Side-chain substitutions in a minibinder for an AcrR family regulator

The target is an AcrR family transcriptional regulator: MATVEKVTEKTSSRAILLRAAADLMIERGTIEVSLNEIAQRSQLNSALVKYYFGSKNGLMLALVEDVLGPGLEQLKGLVEMDLPVVEKLKLHIKGIINVYFRYPFVNRLIHAMLMEQELAIKVSEKISKPLAETQRQLLQQGMDSGQFKHIDPMMFYFIVLGACDQLFFGQHVLNHAFGIERIDEDLKRAYTNALLDMVLGGILTEEGQRA

The starting binder is: MSSRSEKDRQKLKRAISFLKWMFKLYGKDGEEDMEMIKKVHEAKLKQIPPEDRQILRNTYDDLYDYYRNQ

Computed backbone of the complex, before any changes:
């Protein structure tokens, strides 16, 4: 029953257009794709692009929300679960890295949108604020239980997101300074482990390290 | 189905969606990550009505087979 419903579930035109945009950005290695190209790739009427998104800026915001939304819902769910708080923190950080690994265009979209004042306000309100508030709740659990040292949630937000992002923004440095052509699963895993060691070493109390 | 409240059906749906996302992000990673997915699954089982728990267990087994054995 559930499997049959999932197989027959209709994919909305909005979702098809977002998938087409993501696929084009991945194939080309750039976020520079036009609304007409997205309509052609999706085999949908170009009027639907304007209907759903209004503009390229609207599409870029919708795509980032689509890619990042499930991760925010995962974090909200984790905060409420009966799991050790150190495990919740590990899953959160791993999740950020895995989203950037699987959707390599998303950090470029966010950076491009933050360069324009009107889009930067929307990104801050729709993406950054709810993520930071949910992180604050997780950090508070760890501090209340004595497992985390005191940490300013704003500092956690910028430091951790910046560290998670940097590898995926650094493709040219990886290639020309370190001789690495692409970020594969092994490099992603090694980077994740190194980042976790650094962050946990700075955040965990002795009690948190034993948990 | 018809004997369950809409609130209970939504709990099961959200647990399934959460589990699917966990496997999507971590299911091809190492054994440490698979143990974390298992812990999340066990925590989610406690959050849903007992009569729905076998549905979630079956979902876990199907996802595990898809991501780890195929």
């Amino acid at each position: 029953m559930a499997t049959v419903e999932k197989v027959t579930e209709k994919t909305s035109s909005r979702a098809i257009l977002l998938r087409a945009a993501a696929d084009l950005m991945i194939e080309r290695g750039t976020i520079e794709v036009s609304l007409n190209e997205i309509a052609q790739r999706s085999q949908l009427n170009s009027a639907l692009v304007k209907y759903y998104f209004g503009s390229k800026n609207g599409l870029m915001l919708a795509l980032v929300e689509d890619v990042l939304g499930p991760g925010l819902e995962q974090l909200k769910g984790l905060v409420e679960m009966d799991l050790p708080v150190v495990e919740k923190l590990k899953l959160h950080i791993k999740g950020i890295i895995n989203v950037y690994f699987r959707y390599p265009f998303v950090n470029r979209l966010i950076h491009a949108m933050l360069m324009e004042q009107e889009l930067a306000i929307k990104v801050s309100e729709k993406i950054s604020k709810p993520l930071a508030e949910t992180q604050r709740q997780l950090l508070q659990q760890g501090m209340d239980s004595g497992q985390f040292k005191h940490i300013d949630p704003m500092m956690f937000y910028f430091i951790v997101l910046g560290a998670c992002d940097q590898l995926f923004f650094g493709q040219h440095v990886l290639n020309h300074a370190f001789g690495i052509e692409r970020i594969d699963e092994d490099l992603k895993r090694a980077y994740t482990n190194a980042l976790l060691d650094m962050v946990l070493g700075g955040i965990l109390t002795e009690e948190g390290q034993r948990a | 189905m018809s004997s369950r409240s809409e609130k209970d059906r939504q709990k099961l749906k959200r647990a399934i969606s959460f589990l699917k996302w966990m496997f999507k992000l971590y299911g091809k990673d190492g054994e440490e990550d698979m143990e974390m997915i298992k812990k999340v699954h066990e925590a989610k089982l406690k959050q849903i009505p007992p009569e729905d728990r076998q549905i979630l267990r079956n979902t876990y087994d199907d996802l595990y087979d898809y991501y780890r054995n195929q």

Every structure and binding outcome described here comes from computational prediction, and none has been measured.

Problem: Should K20S be considered a gain-of-binding variant of the starting binder, our initial reference?

Solution: No, predicted binding is about the same, so the reference stays. Position 20, in the binder's first helix, makes no steady target contact as either lysine or serine. Shortening the side chain probably removes little that matters.

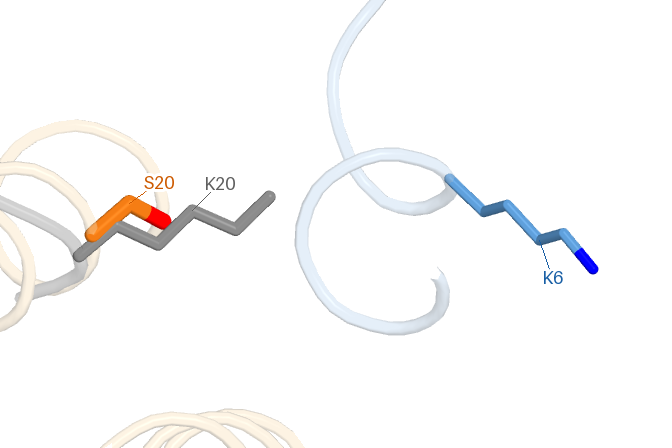
K20S near target Lys6, with the old side chain in gray, the new one in orange and the target in blue. Each close-up shows one of several predicted models, with close polar atoms joined by dashes; some don't hold up in repeat predictions, and the text doesn't count them.

Problem: True or false: K20Y/K24W/Q47W strengthens binding to the target.

Solution: False; modelled binding is essentially unchanged. Binder Tyr20 reaches target Val4, while Trp24 trades a hydrogen bond to target Tyr103 for packing against that residue and Arg102. In the binder's second helix, Trp47 only grazes target Glu80. Meanwhile, binder Phe18 loses target Gly77 and Leu78, so gains and losses may cancel.

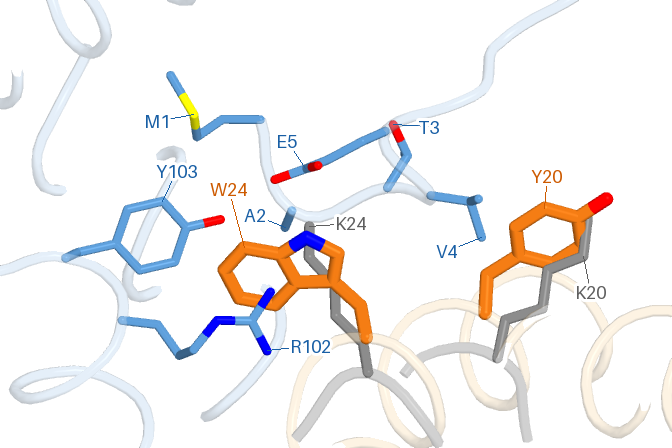
K24W and K20Y, with target residues including Val4, Arg102 and Tyr103.

Problem: Give me a call on K24H/Y26F/K46R: keep, cut, or indifferent?

Solution: Keep; predicted binding improves, and this becomes the reference. In the binder's first helix, His24 preserves the hydrogen bonds to target Arg102 and Tyr103. Binder Phe26 gives up tyrosine's hydrogen bonds but still lies against target Leu91, Lys94 and Gly95, and adds Asn98. In the second helix, binder Arg46 forms a salt bridge with target Asp82 and a hydrogen bond to its backbone, where lysine had no lasting partner. Arginine's charged, donor-rich tip plausibly suits this acidic loop, though no substitution can be credited alone.

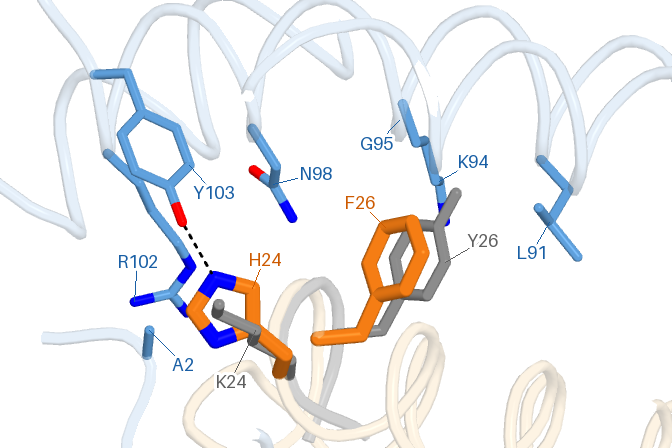
Y26F and K24H, with target residues including Leu91, Lys94, Asn98, Arg102 and Tyr103.

Problem: Should W21M/Y66Q be considered a gain-of-binding variant?

Solution: No, it is predicted to lose binding. Trp21, in the binder's first helix, rests against target Pro70 and Gln74, whereas methionine meets Pro70 and Glu73. Nearby, binder His24 loses its bond to target Tyr103, and binder Leu25 stops packing against target Asn98 and Val99. Position 66, in the third helix, has no steady contact either way, making loss of the broad ring the likelier cause.

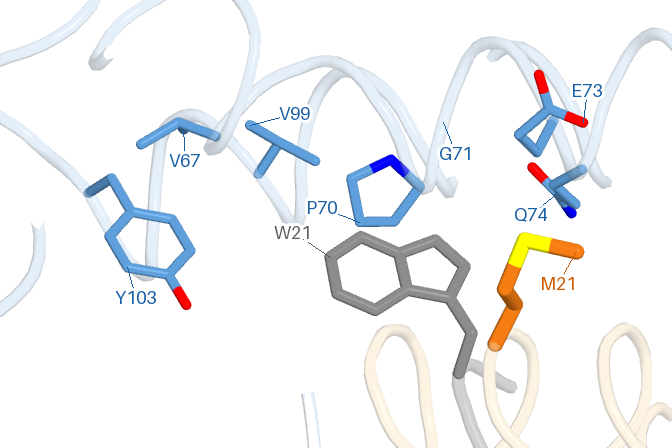
W21M, with target residues including Pro70, Glu73 and Gln74.

Problem: True or false: R14D/D29G strengthens binding to the target.

Solution: True, computed binding improves, and both substitutions enter the reference. The binder's loop residue Asp29 has a hydrogen bond to target Asn98 and a salt bridge to Lys188, but also sits near the target's negative Glu185. Glycine gives up all of these. Relief of repulsion or a more flexible loop may outweigh the lost bonds. Binder position 14 has no steady contact before or after, though it could still contribute.

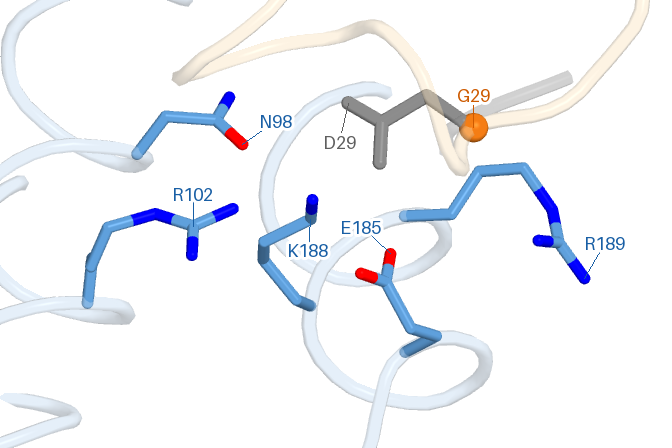
D29G, with target residues including Asn98, Glu185 and Lys188.

Problem: Give me a call on V40Y/K44V/Q47Y: keep, cut, or indifferent?

Solution: Cut; predicted binding worsens. Along the binder's second helix, position 40 leaves target Met81 for Leu83, Leu91 and the Glu87 backbone. Binder Val44 stays against Met81, but Tyr47 loses glutamine's light touch on that target loop. Binder Ala43 also leaves Met81, and Arg46 loses its bond to the target's Asp82 backbone. The new contacts seem not to repay a poorer fit along the loop.

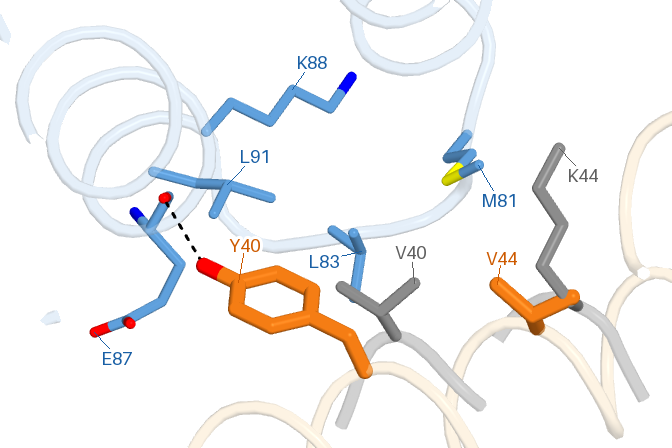
V40Y and K44V, with target residues including Met81, Leu83, Glu87 and Leu91.

Problem: Does F18H/W21V/R46H count as a gain-of-binding variant?

Solution: No, predicted binding falls sharply. In the binder's first helix, His18 bonds to the backbone of target Gln74 but loses Gly77, while Val21 exchanges target Gly71 for Glu73. Binder His46 loses arginine's hold on target Asp82. Binder Met22 and Leu25 also abandon target Leu91 and Val99, respectively, for Gln74. With both helices affected, the blame cannot be divided.

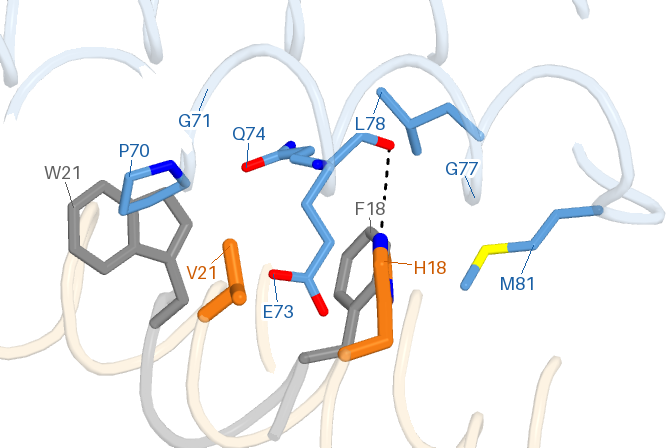
F18H and W21V, with target residues including Pro70, Gln74, Gly77 and Met81.

Problem: True or false: M22F/Q47V strengthens binding to the target.

Solution: False; modelled binding gets weaker. Met22, in the binder's first helix, contacts the target's nonpolar Leu91, whereas phenylalanine lies against polar Gln74. A flexible chain may fit here better than a rigid ring. However, binder position 47 also loses its faint contact with the target loop. A new salt bridge from binder Glu32 to target Lys94 apparently fails to compensate.

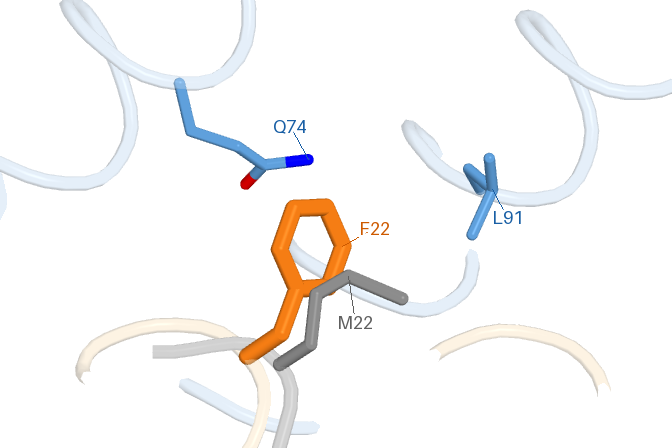
M22F, with target Gln74 and Leu91.

Problem: Give me a call on K28Y: keep, cut, or indifferent?

Solution: Indifferent; predicted binding is flat. Lys28, in the binder's loop, only brushes target Glu185, and tyrosine adds an equally slight touch on target Arg102. The ring seems to find little surface to cover.

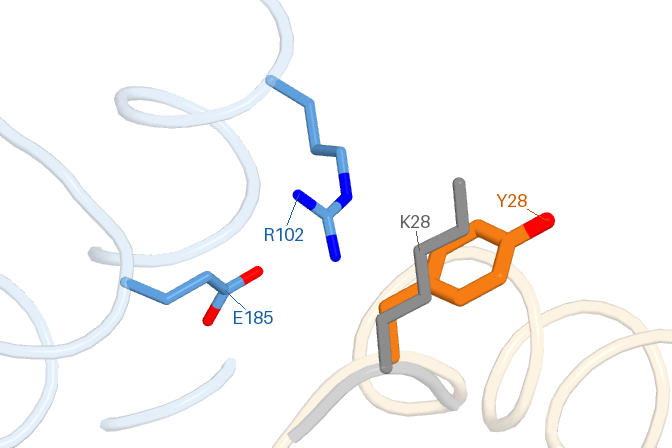
K28Y, with target Arg102 and Glu185.

Problem: Should F18A be considered a gain-of-binding variant?

Solution: No, the predicted effect is neutral, and the reference keeps Phe18. That ring spans target Gln74, Gly77 and Met81, while alanine scarcely reaches Gln74. Binder Trp21 picks up target Val99, which may compensate. A side chain can look well seated and still be dispensable.

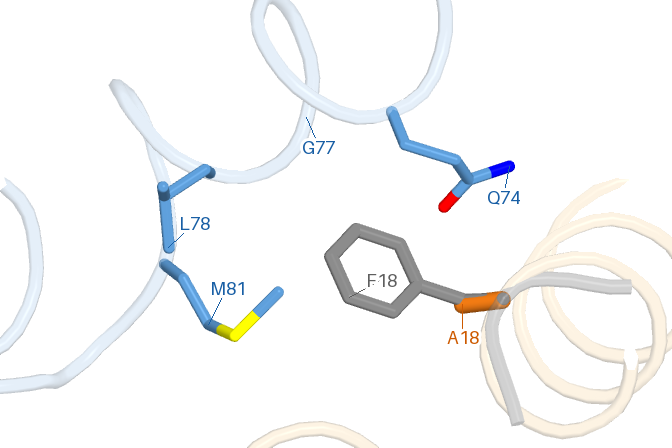
F18A, with target Gln74, Gly77, Leu78 and Met81.

Problem: True or false: F18Y/K28H/M36W strengthens binding to the target.

Solution: False; computed binding hardly moves. Binder Tyr18 retains the ring's packing and bonds to the backbone of target Gln74, while binder His28 merely skims target Glu185. In the second helix, binder Trp36 keeps target Leu91 and Lys94 and adds Glu87 and Lys90. Covering these flexible, charged side chains may be worth little.

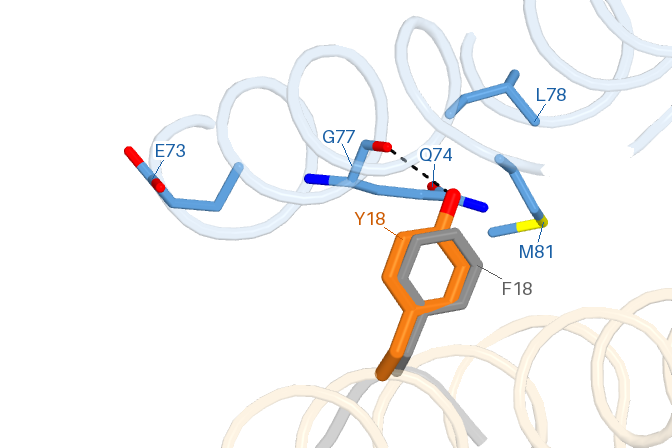
F18Y, with target residues including Gln74, Gly77 and Met81.

Problem: What is your call on E6R: keep, cut, or indifferent?

Solution: Indifferent; expected binding is flat. Position 6 lies early in the binder's first helix and engages the target with neither side chain, so the reversed charge has no evident partner.

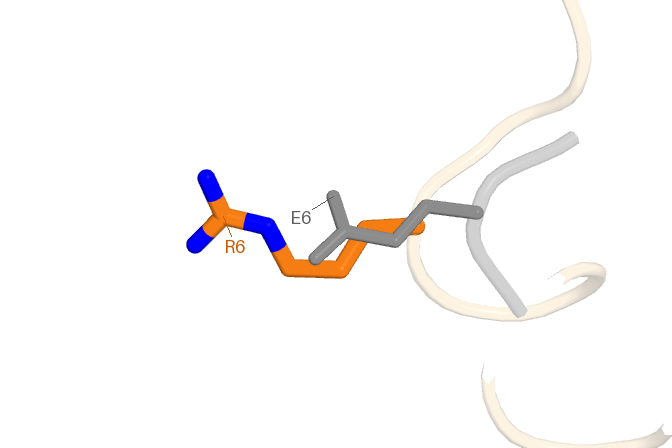
E6R, with no target residue near enough to be drawn.

Problem: Should K28L be considered a gain-of-binding variant?

Solution: Yes, it is predicted to gain binding and becomes the reference. Leucine drops lysine's marginal contact with target Glu185 and finds no stable replacement, while binder Ser17 gains a hydrogen bond to target Gln74. The local contacts do not explain the gain. Since tyrosine and histidine brought no benefit here, removing the charge seems insufficient; leucine may instead influence the shape of the binder's loop.

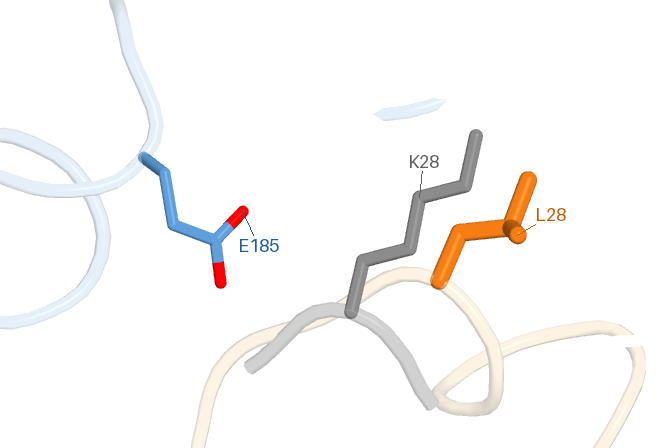
K28L, with target Glu185.

Problem: True or false: F18N/H24E/D33Y strengthens binding to the target.

Solution: False; predicted binding weakens. Binder Asn18 keeps only a trace of contact with target Gln74. Binder Glu24 retains its backbone bond to target Arg102 but loses the packing there and the bond to Tyr103. In the second helix, binder Tyr33 removes a like charge near target Glu185 and meets Lys94, without rescuing the variant. Because alanine was tolerated at 18, losing that ring is probably not the whole explanation.

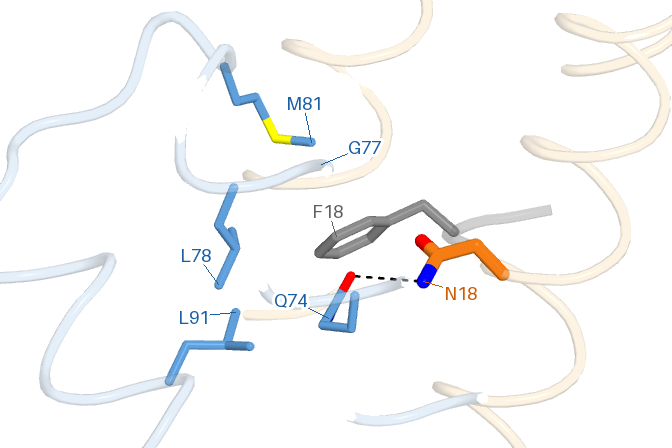
F18N, with target residues including Gln74, Gly77, Leu78 and Met81.

Problem: Give me a call on F18E/L25Q/L63R: keep, cut, or indifferent?

Solution: Cut; modelled binding is far worse. Binder Glu18 brings a charge to a largely nonpolar patch and retains only target Gln74. Further along the first helix, binder Gln25 replaces leucine's packing against target Gly95, Asn98 and Val99 with hydrogen bonds to Asn98. In the third helix, binder Arg63 loses target Val4. Each substitution sacrifices hydrophobic contact, a plausible shared cause.

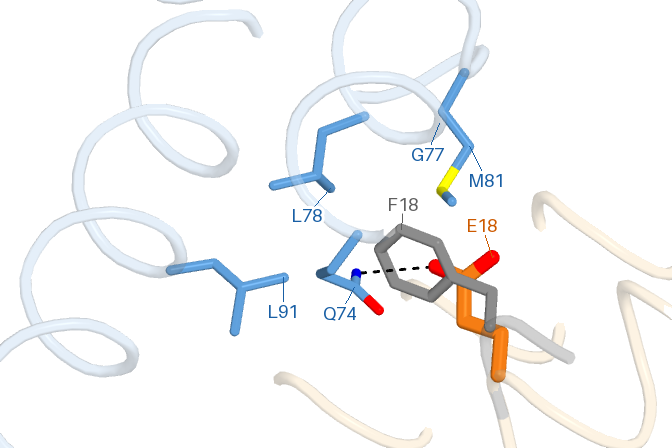
F18E, with target residues including Gln74, Gly77, Leu78 and Met81.

Problem: Is F26W/E32K/M36E a gain-of-binding variant?

Solution: No, the predicted loss is large. Binder Trp26 gains target Gly95 but leaves Leu91, which binder Met22 also loses. Binder Glu36 still reaches Leu91 and forms a salt bridge with target Lys94, but approaches the like-charged Glu87. Binder Lys32 loses faint contacts with target Arg189 and Asn193. An oversized ring and a new charge may together disrupt the packing around target Leu91.

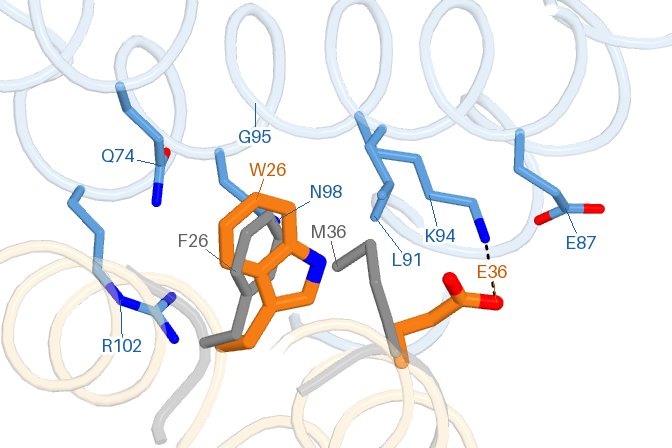
F26W and M36E, with target residues including Glu87, Leu91, Lys94 and Asn98.

Problem: True or false: S17Y/A43H/K44M strengthens binding to the target.

Solution: False; computed binding gets much weaker. Binder Tyr17 forfeits serine's hydrogen bond to target Gln74 and only grazes Pro70. Binder His43 exchanges target Leu83 for Asp82, while binder Met44 maintains contact with target Met81. Binder Arg46 and Gln47 lose their bonds to target Asp82 and Glu80, respectively. Bulk at 43 may crowd the target loop, although this variant does not isolate it.

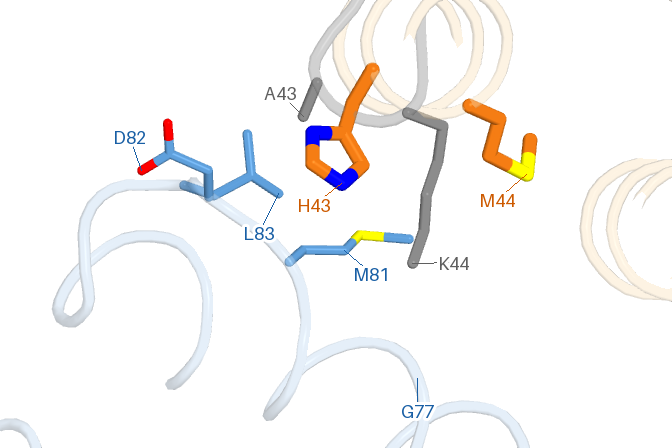
A43H and K44M, with target Gly77, Met81, Asp82 and Leu83.

Problem: Give me a call on F26Q/A43R: keep, cut, or indifferent?

Solution: Cut; predicted binding worsens greatly. Binder Gln26 only skims target Leu91, Lys94 and Asn98, which phenylalanine covered. Binder Arg43 bonds to the backbone of target Asp82 but loses Met81. The whole binder shifts, bringing its Met22 and Leu25 against target Gln74. Losing the ring, enlarging position 43, or both could unseat it.

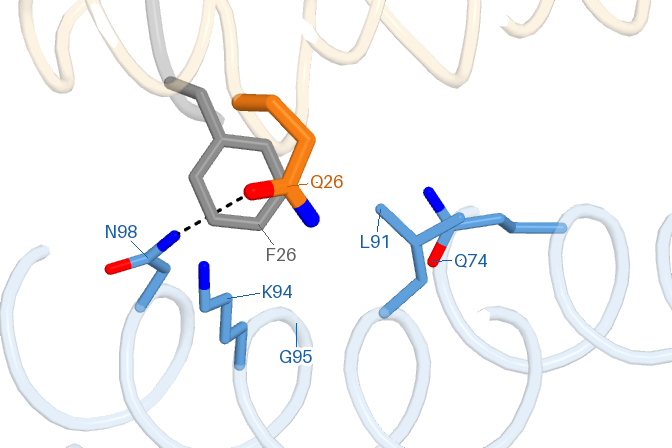
F26Q, with target Gln74, Leu91, Lys94, Gly95 and Asn98.

The best design overall carries R14D/K24H/Y26F/K28L/D29G/K46R and is predicted to bind far better than the start, with a confidently modelled interface. Its sequence is: MSSRSEKDRQKLKDAISFLKWMFHLFGLGGEEDMEMIKKVHEAKLRQIPPEDRQILRNTYDDLYDYYRNQ

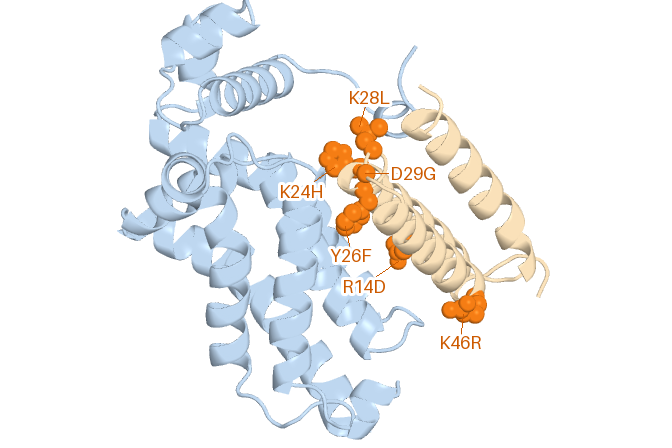
The final complex, with the target in pale blue, the binder in pale orange and side chains that differ from the start as orange spheres.

What, then, does this target want? On the binder's first helix, the predictions favor well-fitted nonpolar side chains: Trp21 against target Pro70 and Gln74, flexible Met22 against target Leu91, Leu25 against target Asn98 and Val99, and Phe26 across target Leu91 and Lys94. Binder Ser17 and His24 add hydrogen bonds. Binder position 18 tolerates alanine or tyrosine, while histidine, asparagine and glutamate appear there only in losing combinations.

On the binder's second helix, the predictions favor a nonpolar residue at 36, compact Val40 and Ala43 beside target Met81, and Arg46 paired with target Asp82. In the connecting loop they favor Leu28 and Gly29, though neither steadily touches the target.

They argue against shrinking binder position 21, adding bulk at 40 or 43, and putting polar side chains at 25, 26 or 36. Most of these preferences are inferred from substitutions made together. Across the series, predicted binding seldom benefits from a new hydrogen bond or salt bridge that comes at the expense of existing packing.